# Mutational trials of a three-helix minibinder against ribosomal protein L17

The only aromatic side chain in this site is a tyrosine, next to a leucine at the end of a target helix. Around it lie a patch of acidic residues on a second helix and a mostly nonpolar loop. The target is the 50S ribosomal protein L17 from Candidatus Berkelbacteria, a component of the large ribosomal subunit. The binder is a 72-residue minibinder.

Target sequence: MLPTHQKLSRKIGHRRLLVKNMLTSLFLYEKITSTKAKIKAIKPITEKLLSRIKNSDNNVNLIRYLKKYLIGKNVIDKLIEVYQPNLKNNDKFVFKYNLNTRKGDGAELAMLKINPDLVKLAEVKEEKEMSEKSSKKILKKTKNNK

Starting binder sequence: DRAARAKNEAIMKMIPIRRLLRKKRLSPGDIREIRRLLREMKGLGKDLSPEDRRANRRVIAAFKRRLAAAMQ

Co-folded model of the target and the binder:
């Protein structure tokens, strides 16, 4: 029989992998449904990751940080190339919805959904971005002097 | 979900296209790769929701315009 601390170590590792899988799925598919407890656990982590992505100016360090929470290259690429540009203009990251109780075991369900403005099937920086590059360049120069 | 996966695939194909179009000069290999990715994005249309299918077509058209401008 394995020692009790061995059993707890496997349980902790399983939970961390579960959280990684949930976060990865959430960012890739932009919503996730699970028990209310699991959604409550991942919501603050989701917001922390998106805030870090929004405020980061060094993508090498950002990628190292994100790899602690996520599985695979695809989700990292999506966060850097799709989410990050859209985060600059958005302060609301996720929406939580309480759902009906799951019938079989009575578990309360919830859904966490990414703000659709963060992940659009659209070409970011169309016409207005060209004009804003000139203005943003000036504003960025002023901020850096501080 | 099939529509959500197709949307994710389309978005993931946009990433290399945007990276290539950010280059100062495009090689013939770069142009072939962009065209390949655009064909793949078009092929995802059948699996997309009606709203995302329309958005996908608009994105493809915008990338084709940027490619044409970059080739001048």
């Amino acid at each position: 029989m394995l020692p009790t601390h061995q059993k707890l170590s496997r349980k902790i590792g399983h939970r961390r992998l579960l959280v990684k899988n949930m976060l990865t799925s959430l960012f890739l598919y932009e919503k996730i449904t699970s028990t209310k407890a699991k959604i409550k656990a991942i919501k603050p982590i989701t917001e922390k990751l998106l805030s870090r992505i929004k405020n980061s100016d060094n993508n090498v360090n950002l990628i190292r940080y994100l790899k602690k929470y996520l599985i695979g290259k695809n989700v990292i690429d999506k966060l850097i190339e799709v989410y990050q540009p859209n985060l600059k203009n958005n302060d609301k990251f996720v929406f939580k919805y309480n759902l009906n109780t799951r019938k079989g075991d009575g578990a309360e369900l919830a859904m966490l959904k990414i703000n659709p403005d963060l992940v659009k099937l659209a070409e970011v920086k169309e016409e207005k971005e060209m004009s804003e590059k000139s203005s943003k360049k000036i504003l960025k120069k002023t901020k850096n002097n501080k | 979900d099939r529509a959500a996966r197709a949307k994710n695939e389309a978005i993931m194909k946009m990433i290399p296209i945007r990276r290539l179009l950010r280059k100062k000069r495009l090689s013939p290999g770069d142009i072939r790769e962009i065209r390949r990715l655009l064909r793949e994005m078009k092929g995802l249309g059948k699996d997309l929701s009606p709203e995302d299918r329309r958005a996908n077509r608009r994105v493809i058209a915008a990338f084709k315009r940027r490619l044409a401008a970059a080739m001048q």

The tyrosine is Tyr29, beside Leu28. The acidic patch includes Asp77 and Glu81, and the loop runs through Val119, Leu121, Ala122 and Glu123. In the starting model, binder helix 1 crossed the first two regions and helix 3 covered the loop. Structures and binding outcomes alike were computed, and no experiment stands behind them.

All mutations were made in the binder. Each trial started from the incumbent, the best design so far.

## 1. Lys7Leu, Met12Leu and Arg66Leu

On helix 1, Lys7 formed a salt bridge with the target's Glu30, and Met12 packed against Asn74 and Lys78. On helix 3, Arg66 formed a salt bridge with Glu123. Together the mutations were predicted to weaken binding greatly, and the incumbent stayed. The model gave no reliable placement, so no new contacts could be read. One likely factor is that leucine carries no charge to pair with Glu30.

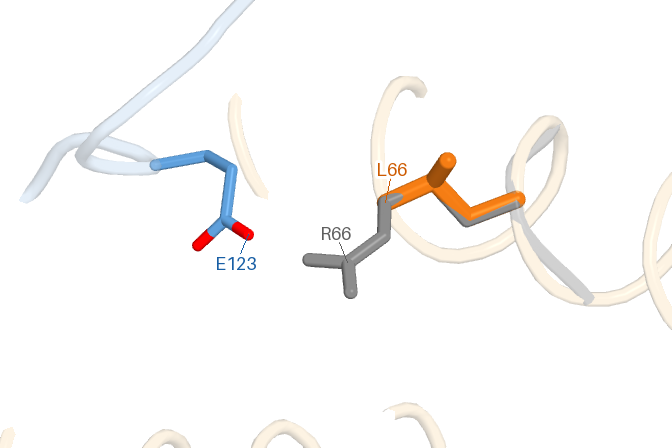
Close-up of Arg66Leu, with the variant laid onto the earlier design's pose: old side chain gray, new one orange, target Glu123 blue. Only one of the repeated predictions is pictured each time, with dashes for its possible hydrogen bonds; only those that persist from model to model count as bonds in the text.

## 2. Ile15Ala, Arg19His and Leu48Arg

Ile15 packed on the target's Asp77, Glu81 and Val82. Arg19 formed salt bridges with Asp77 and Glu81, though it also sat near the like-charged Lys73. Leu48, in a loop, made only slight contact with Leu121. This set was predicted to diminish binding, so the incumbent was kept. The binder could not be placed with confidence. Alanine offers less nonpolar surface than isoleucine, which may have contributed.

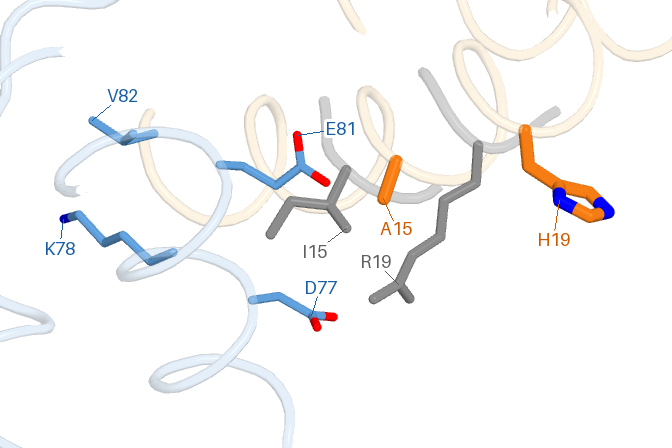
Close-up of Ile15Ala and Arg19His near target residues Asp77, Lys78, Glu81 and Val82.

## 3. Asp52Ser and Arg66Tyr

Both positions are on helix 3. Asp52 lightly touched the target's Leu121, and Arg66 held its salt bridge with Glu123. Binding was predicted to stay about the same, and neither mutation was carried forward. Ser52 kept the light contact, while Tyr66 packed on Glu127 and Met130. Elsewhere, Arg18 gained a salt bridge with Glu127, Val59 reached Leu121, and Phe63 moved from Glu123 to Glu127. These gains may have offset the lost charge pair.

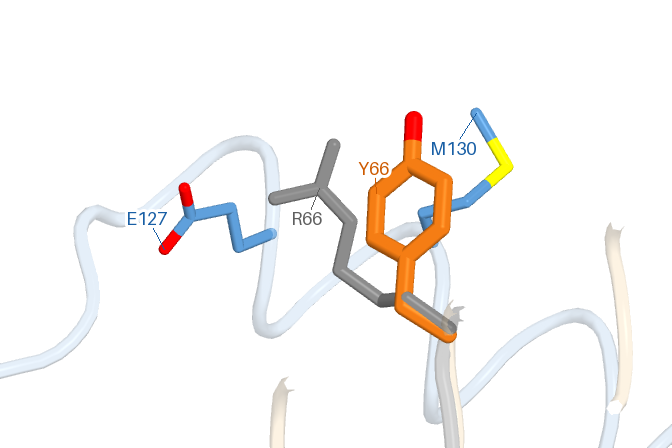
Close-up of Arg66Tyr, with the old binder laid onto the new pose, near target residues Glu127 and Met130.

## 4. Arg57Lys and Val59Thr

On helix 3, Arg57 had no steady contact with the target, while Val59 packed on Ala122. The pair was predicted to leave binding essentially unchanged, and the incumbent remained. Lys57 still had no steady contact. Thr59 rested lightly on Leu121, Ala122 and Glu123, and Arg66 lost its salt bridge with Glu123. Threonine is close to valine in size, which may explain why so little changed.

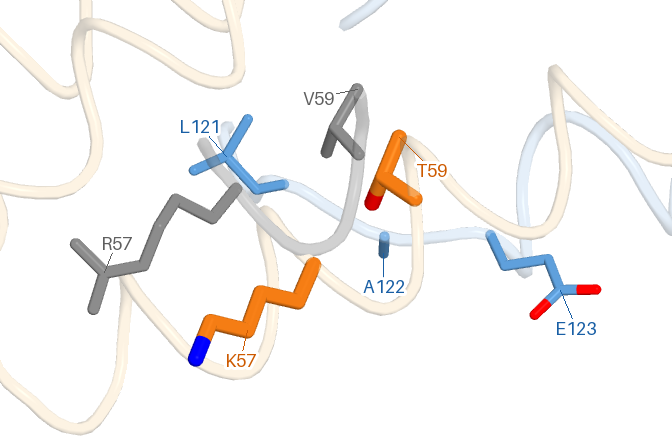
Close-up of Val59Thr and Arg57Lys near target residues Leu121, Ala122 and Glu123.

## 5. Lys7Ser, Arg19Tyr and Arg22Lys

All three helix 1 residues paired with target acids: Lys7 with Glu30, Arg19 with Asp77 and Glu81, and Arg22 with Glu81. A large loss of binding was predicted for the set, which was dropped. No dependable pose emerged. Serine and tyrosine both remove a positive charge that had faced acidic residues, a plausible cause, whereas lysine at position 22 keeps its charge.

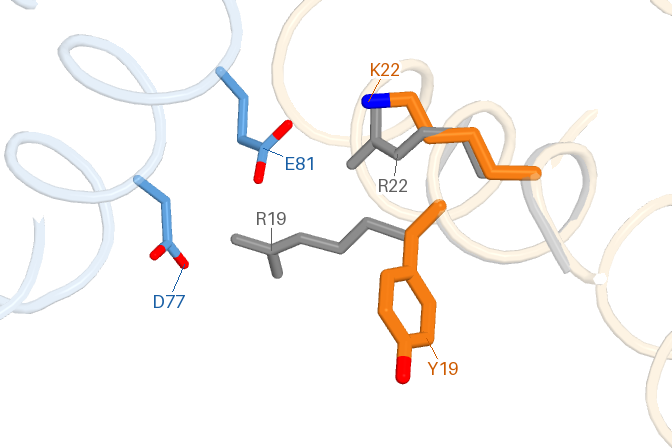
Close-up of Arg19Tyr and Arg22Lys, with the variant laid onto the earlier design's pose, near target residues Asp77 and Glu81.

## 6. Ile11Arg and Leu48Gly

Ile11, on helix 1, packed on the target's Val82 and Leu121, and the loop residue Leu48 grazed Leu121. The two mutations were predicted to diminish binding severely, leaving the incumbent in place. Again the model settled on no trustworthy placement. Arginine would bring a charge to a spot where isoleucine had met nonpolar side chains, a probable mismatch.

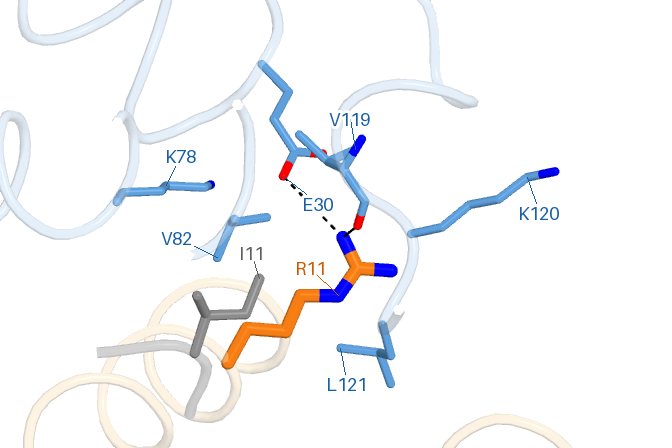
Close-up of Ile11Arg near target residues Glu30, Lys78, Val82, Val119, Lys120 and Leu121.

## 7. Lys7Glu, Arg18Asp and Arg66Leu

Lys7 and Arg66 held salt bridges with the target's Glu30 and Glu123. Arg18, on helix 1, made a side-chain hydrogen bond to the backbone of Glu81. The combination was predicted to weaken binding by a wide margin and was not kept. The pose was too uncertain to interpret. Two of the new side chains are acidic and would lie near Glu30 and Glu81, so repulsion between like charges is a reasonable inference.

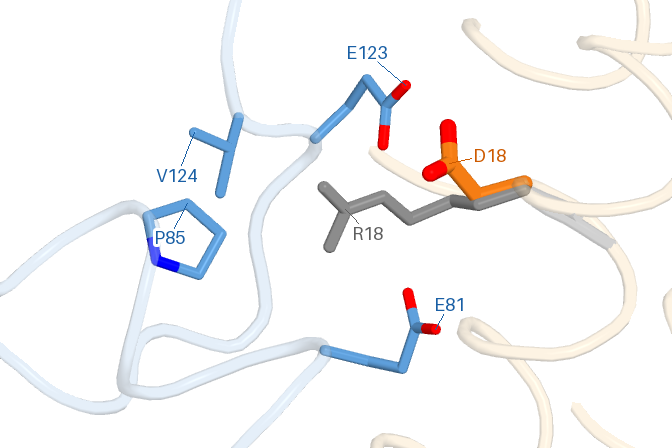
Close-up of Arg18Asp, with the variant laid onto the earlier design's pose, near target residues Glu81, Pro85, Glu123 and Val124.

## 8. Met14Trp, Glu40Arg and Gly43Ala

Met14, on helix 1, made slight contact with the target's Leu121, Ala122 and Glu123. Glu40 and Gly43, on helix 2, had no steady contact. This trio was predicted to strengthen binding greatly, and all three mutations entered the new incumbent. Trp14 packed on Val82 and Ala122. Ala10 lost its contact with Leu121, and Ile11 and Ile15 lost theirs with Val82. The large aromatic ring probably suited this nonpolar surface, but the helix 2 changes, still without steady contacts, were never tested apart from it.

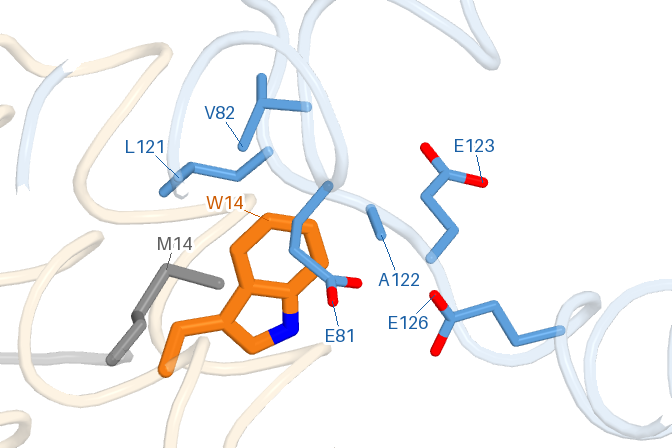
Close-up of Met14Trp near target residues Glu81, Val82, Leu121, Ala122, Glu123 and Glu126.

## 9. Asn8Asp and Arg65His

Asn8, on helix 1, packed on the target's Leu28 and Tyr29. Arg65, on helix 3, had no steady contact. Binding was predicted to weaken greatly, and the incumbent stood. No firm pose was available for comparison. Aspartate would place a negative charge where a neutral side chain had rested on leucine and tyrosine, which may have been unfavorable.

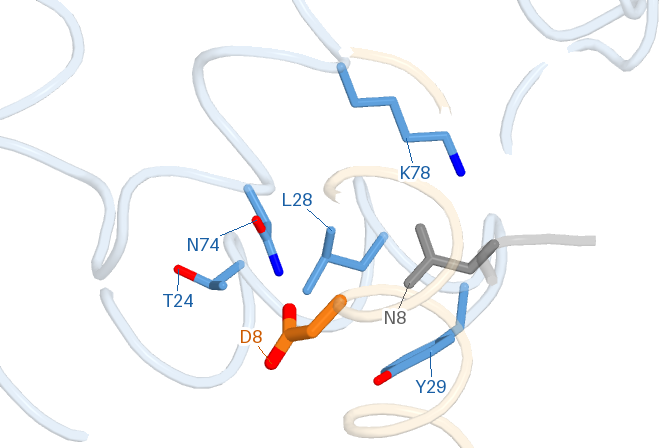
Close-up of Asn8Asp, with the variant laid onto the earlier design's pose, near target residues Thr24, Leu28, Tyr29, Asn74 and Lys78.

## 10. Asn8Glu, Ile11Ala and Arg18Gln

Asn8 sat on the target's Leu28 and Tyr29, and Ile11 on Lys78 and Leu121. Arg18 met Glu81 through both a salt bridge and a side-chain hydrogen bond to its backbone. The three mutations were predicted to diminish binding heavily, and none was retained. The predicted placement was unreliable. Ala11 would supply much less nonpolar surface than isoleucine, one likely contributor among the three changes.

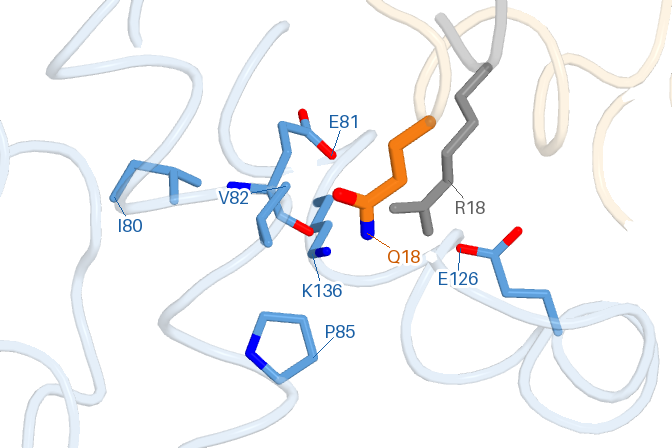
Close-up of Arg18Gln, with the variant laid onto the earlier design's pose, near target residues Ile80, Glu81, Val82, Pro85, Glu126 and Lys136.

## 11. Ile11Leu, Ile15Val and Glu51Leu

Ile11 packed on the target's Lys78 and Leu121, and Ile15 on Asp77 and Glu81. Glu51, on helix 3, had no steady contact. Despite the modest chemical changes on helix 1, the set was predicted to weaken binding greatly, and the incumbent was retained. Leu11 packed on Val82 and Leu121, Val15 kept both of its partners, and Leu51 touched nothing steadily. These contacts do not explain so large a drop.

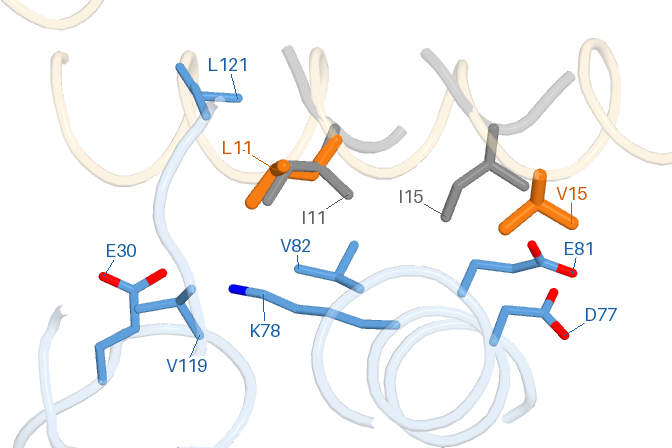
Close-up of Ile11Leu and Ile15Val near target residues Glu30, Asp77, Lys78, Glu81, Val82, Val119 and Leu121.

## 12. Arg22Glu, Arg58His and Val59Phe

Arg22 formed a salt bridge with the target's Glu81, Arg58 had no steady contact, and Val59 packed on Ala122. Binding was predicted to diminish, and the mutations were set aside. Phe59 gained ground, packing on Leu121, Ala122 and Glu123, but Glu22 had no steady contact and Asn8 lost its packing on Tyr29. His58 remained without a partner. Repulsion between Glu22 and the target's acids may have outweighed the gain at position 59.

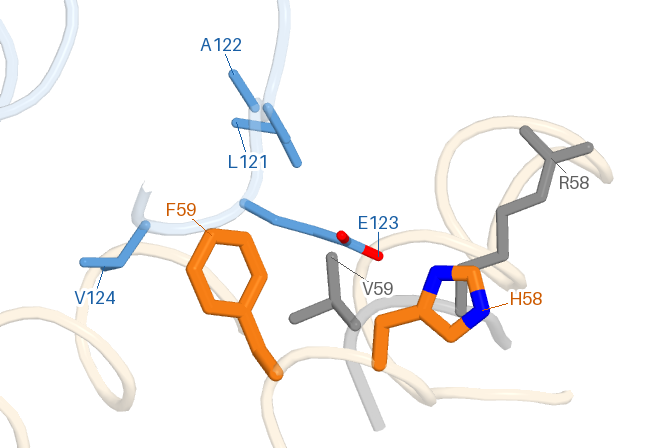
Close-up of Val59Phe and Arg58His near target residues Leu121, Ala122, Glu123 and Val124.

## 13. Arg22Lys and Val59Leu

The same two contacts were at stake: Arg22 with the target's Glu81, and Val59 with Ala122. This pair was predicted to strengthen binding, and both mutations passed into the new incumbent. Leu59 packed on Leu121, Ala122 and Glu123, and Ile15 gained contact with Val82. Lys22 lost steady contact with the target. The larger nonpolar side chain at position 59 is the likelier source of the gain, although the two changes were not separated.

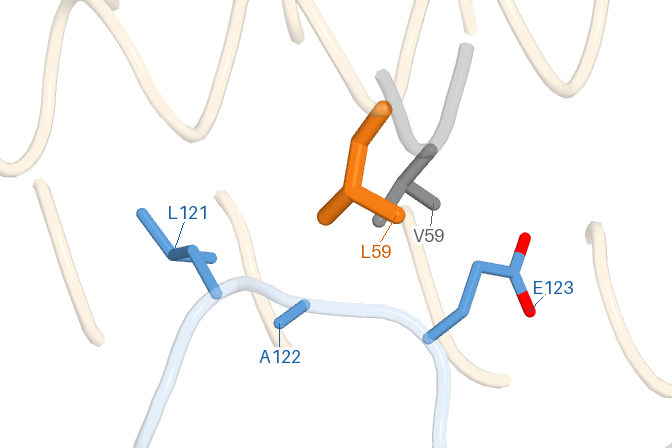
Close-up of Val59Leu near target residues Leu121, Ala122 and Glu123.

## 14. Ile15Met, Ala55Asn and Ala62Pro

Ile15 packed on the target's Asp77, Glu81 and Val82. On helix 3, Ala55 packed on Leu121 and Ala62 had no steady contact. A large weakening of binding was predicted, so the incumbent held. The binder shifted on the target. Met15 touched Asp77, Lys78 and Glu81, Asn55 moved to Tyr29, and Pro62 lightly met Leu121. Asp1 lost a salt bridge with Lys31, Arg5 its packing on Tyr29, and Lys7 its packing on Glu30. Proline tends to disrupt helices, which may have contributed to the shift.

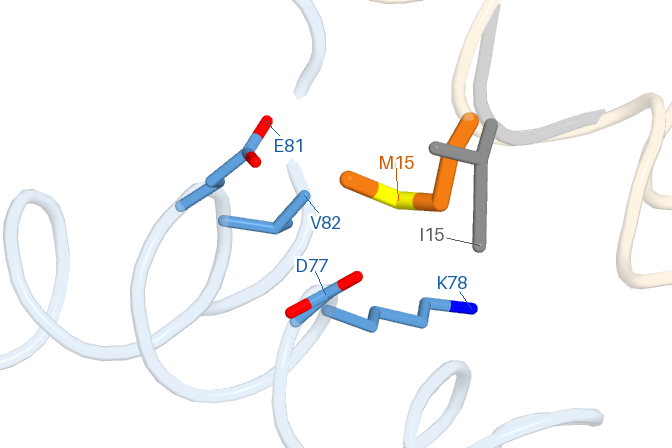
Close-up of Ile15Met, with the old binder laid onto the new pose, near target residues Asp77, Lys78, Glu81 and Val82.

## 15. Lys7Glu, Asn8Asp and Ala69Ser

Lys7 packed on the target's Glu30, Val119 and Leu121, formed a salt bridge with Glu30, and made a side-chain hydrogen bond to the backbone of Val119. Asn8 packed on Leu28 and Tyr29 and hydrogen-bonded to Lys78. Ala69, on helix 3, had no steady contact. The trial was predicted to diminish binding greatly, and nothing was carried forward. No pose could be trusted. Glu7 would set one negative charge against another at Glu30, a likely penalty.

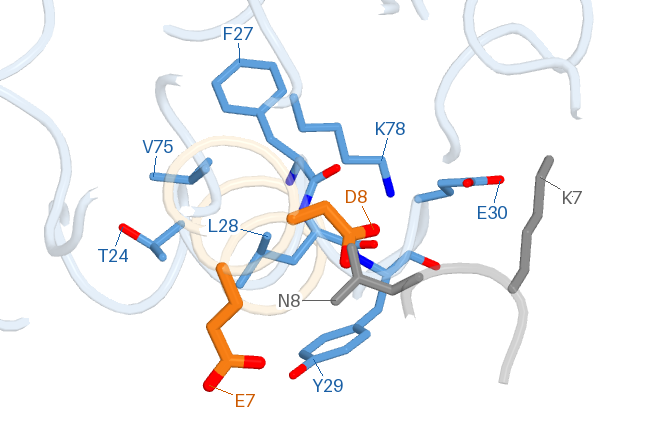
Close-up of Lys7Glu and Asn8Asp, with the variant laid onto the earlier design's pose, near target residues Thr24, Phe27, Leu28, Tyr29, Glu30, Val75 and Lys78.

## 16. Met12Leu, Leu59Trp and Arg66Trp

Met12 packed on the target's Asn74 and Lys78, Leu59 on Leu121, Ala122 and Glu123, and Arg66 formed a salt bridge with Glu123. The set was predicted to weaken binding greatly, and the incumbent survived. Leu12 kept only Asn74. Trp59 packed on Ala122, Glu126 and Met130, with a side-chain hydrogen bond to the backbone of Ala122, and Trp66 packed on Met130. The pose shifted, costing Lys7 its contact with Val119 and Ile15 its contact with Val82. The bulk of two tryptophans may have driven the move.

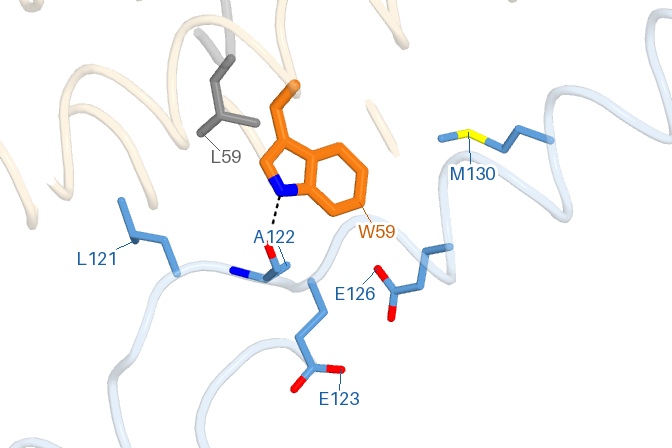
Close-up of Leu59Trp near target residues Leu121, Ala122, Glu123, Glu126 and Met130.

## 17. Met12Gln, Lys22Arg and Phe63Met

Met12 packed on the target's Asn74 and Lys78, Lys22 had no steady contact, and Phe63, on helix 3, only skimmed Glu123. Together these mutations were predicted to boost binding, and all three joined the new incumbent. Gln12 packed on Asn74 and made a side-chain hydrogen bond to its backbone. Arg22 formed salt bridges with Glu81 and Glu126. Met63 and Ala62 packed on Glu123, while Lys7 lost its contact with Val119. The new charge pairing by Arg22 probably helped, though the shares of the three changes are unknown.

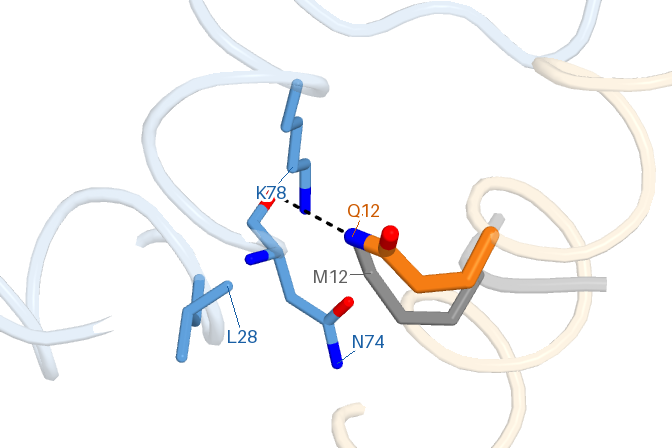
Close-up of Met12Gln near target residues Leu28, Asn74 and Lys78.

## 18. Ile11Val, Ile15Ala and Leu59Glu

Ile11 packed on the target's Lys78 and Leu121, Ile15 on Asp77, Lys78, Glu81 and Val82, and Leu59 on Leu121, Ala122 and Glu123. Binding was predicted to fall sharply, and the incumbent was unchanged. The pose shifted. Val11 lost Leu121 but touched Asp77, Lys78 and Val82, while Ala15 kept only Asp77 and Glu81. Glu59 packed on Glu123 and made a side-chain hydrogen bond to the backbone of Val124. Asn8 and Trp14 gained contacts, but Asp1, Arg5 and Lys7 lost theirs with Lys31, Tyr29 and Glu30. The reduced nonpolar surface across the three positions is a likely cause.

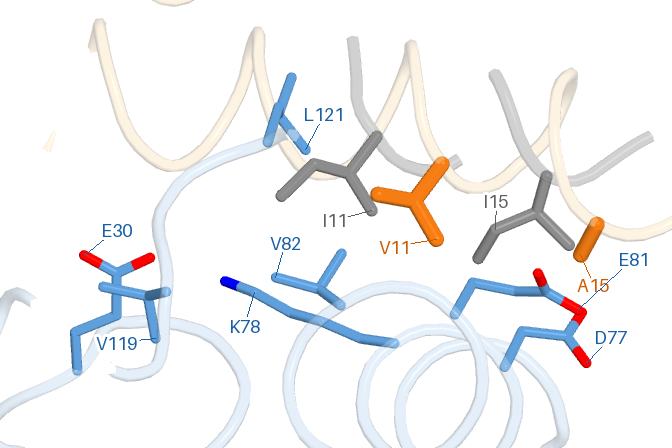
Close-up of Ile11Val and Ile15Ala near target residues Glu30, Asp77, Lys78, Glu81, Val82, Val119 and Leu121.

## 19. Arg18Ala and Asn56Ala

Arg18 met the target's Glu81 through a salt bridge and a side-chain hydrogen bond to its backbone. Asn56, on helix 3, lightly touched Leu121. Binding was predicted to hold about level, and the mutations were not adopted. Ala18 had no steady contact, and Ala56 kept its light touch. Trp14 gained contact with Leu121, while Ala62 lost Glu123. Arg18 may therefore add little overall, since other residues still cover the acidic patch.

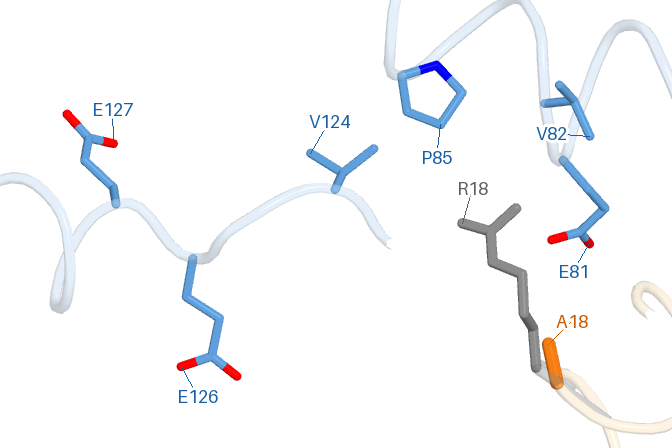
Close-up of Arg18Ala near target residues Glu81, Val82, Pro85, Val124, Glu126 and Glu127.

## Final design and what the target favors

The best design overall was the incumbent from trial 17, predicted to bind far more strongly than the start. It carries Met12Gln, Met14Trp, Glu40Arg, Gly43Ala, Val59Leu and Phe63Met, with arginine restored at position 22.

Final binder sequence: DRAARAKNEAIQKWIPIRRLLRKKRLSPGDIREIRRLLRRMKALGKDLSPEDRRANRRLIAAMKRRLAAAMQ

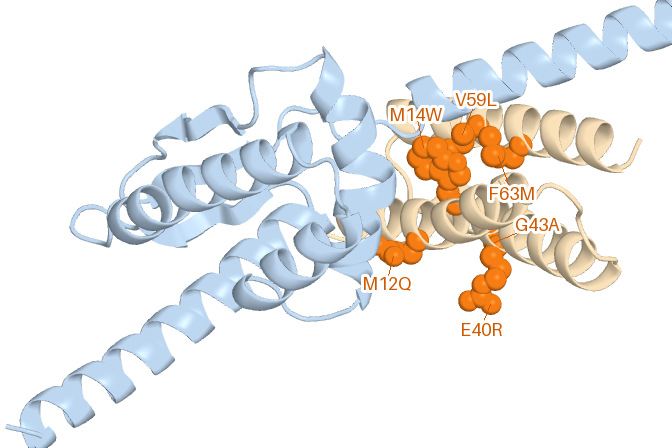
The whole final complex, with the target pale blue, the binder pale orange, and side chains that differ from the start shown as orange spheres.

The predictions favor a binder whose helix 1 matches charge with charge and nonpolar surface with nonpolar surface. Lysine at position 7 suits Glu30: leucine, serine and glutamate there all appeared in much weaker sets, though never alone. Asparagine at position 8 suits Leu28, Tyr29 and Lys78, and acidic replacements are best avoided. Arginines at positions 19 and 22 face Asp77, Glu81 and Glu126. Lysine was tolerated at 22, whereas glutamate came with a loss. Arginine at 18 seems dispensable, since alanine cost little, but aspartate there is a poor bet.

Isoleucine is favored at positions 11 and 15, beside Lys78, Val82 and Leu121; every substitute tried came in a weaker set. Tryptophan at 14 and glutamine at 12 both arrived with gains, but neither was isolated. On helix 3, position 59 favors a mid-sized nonpolar side chain, leucine, against Leu121 and Ala122. Threonine made little difference to the original valine, while phenylalanine, tryptophan and glutamate came with losses in mixed sets. Position 66 tolerated tyrosine in place of arginine. Above all, the predictions advise against placing acids opposite the target's acids, shrinking the nonpolar core of helix 1, or putting proline within helix 3.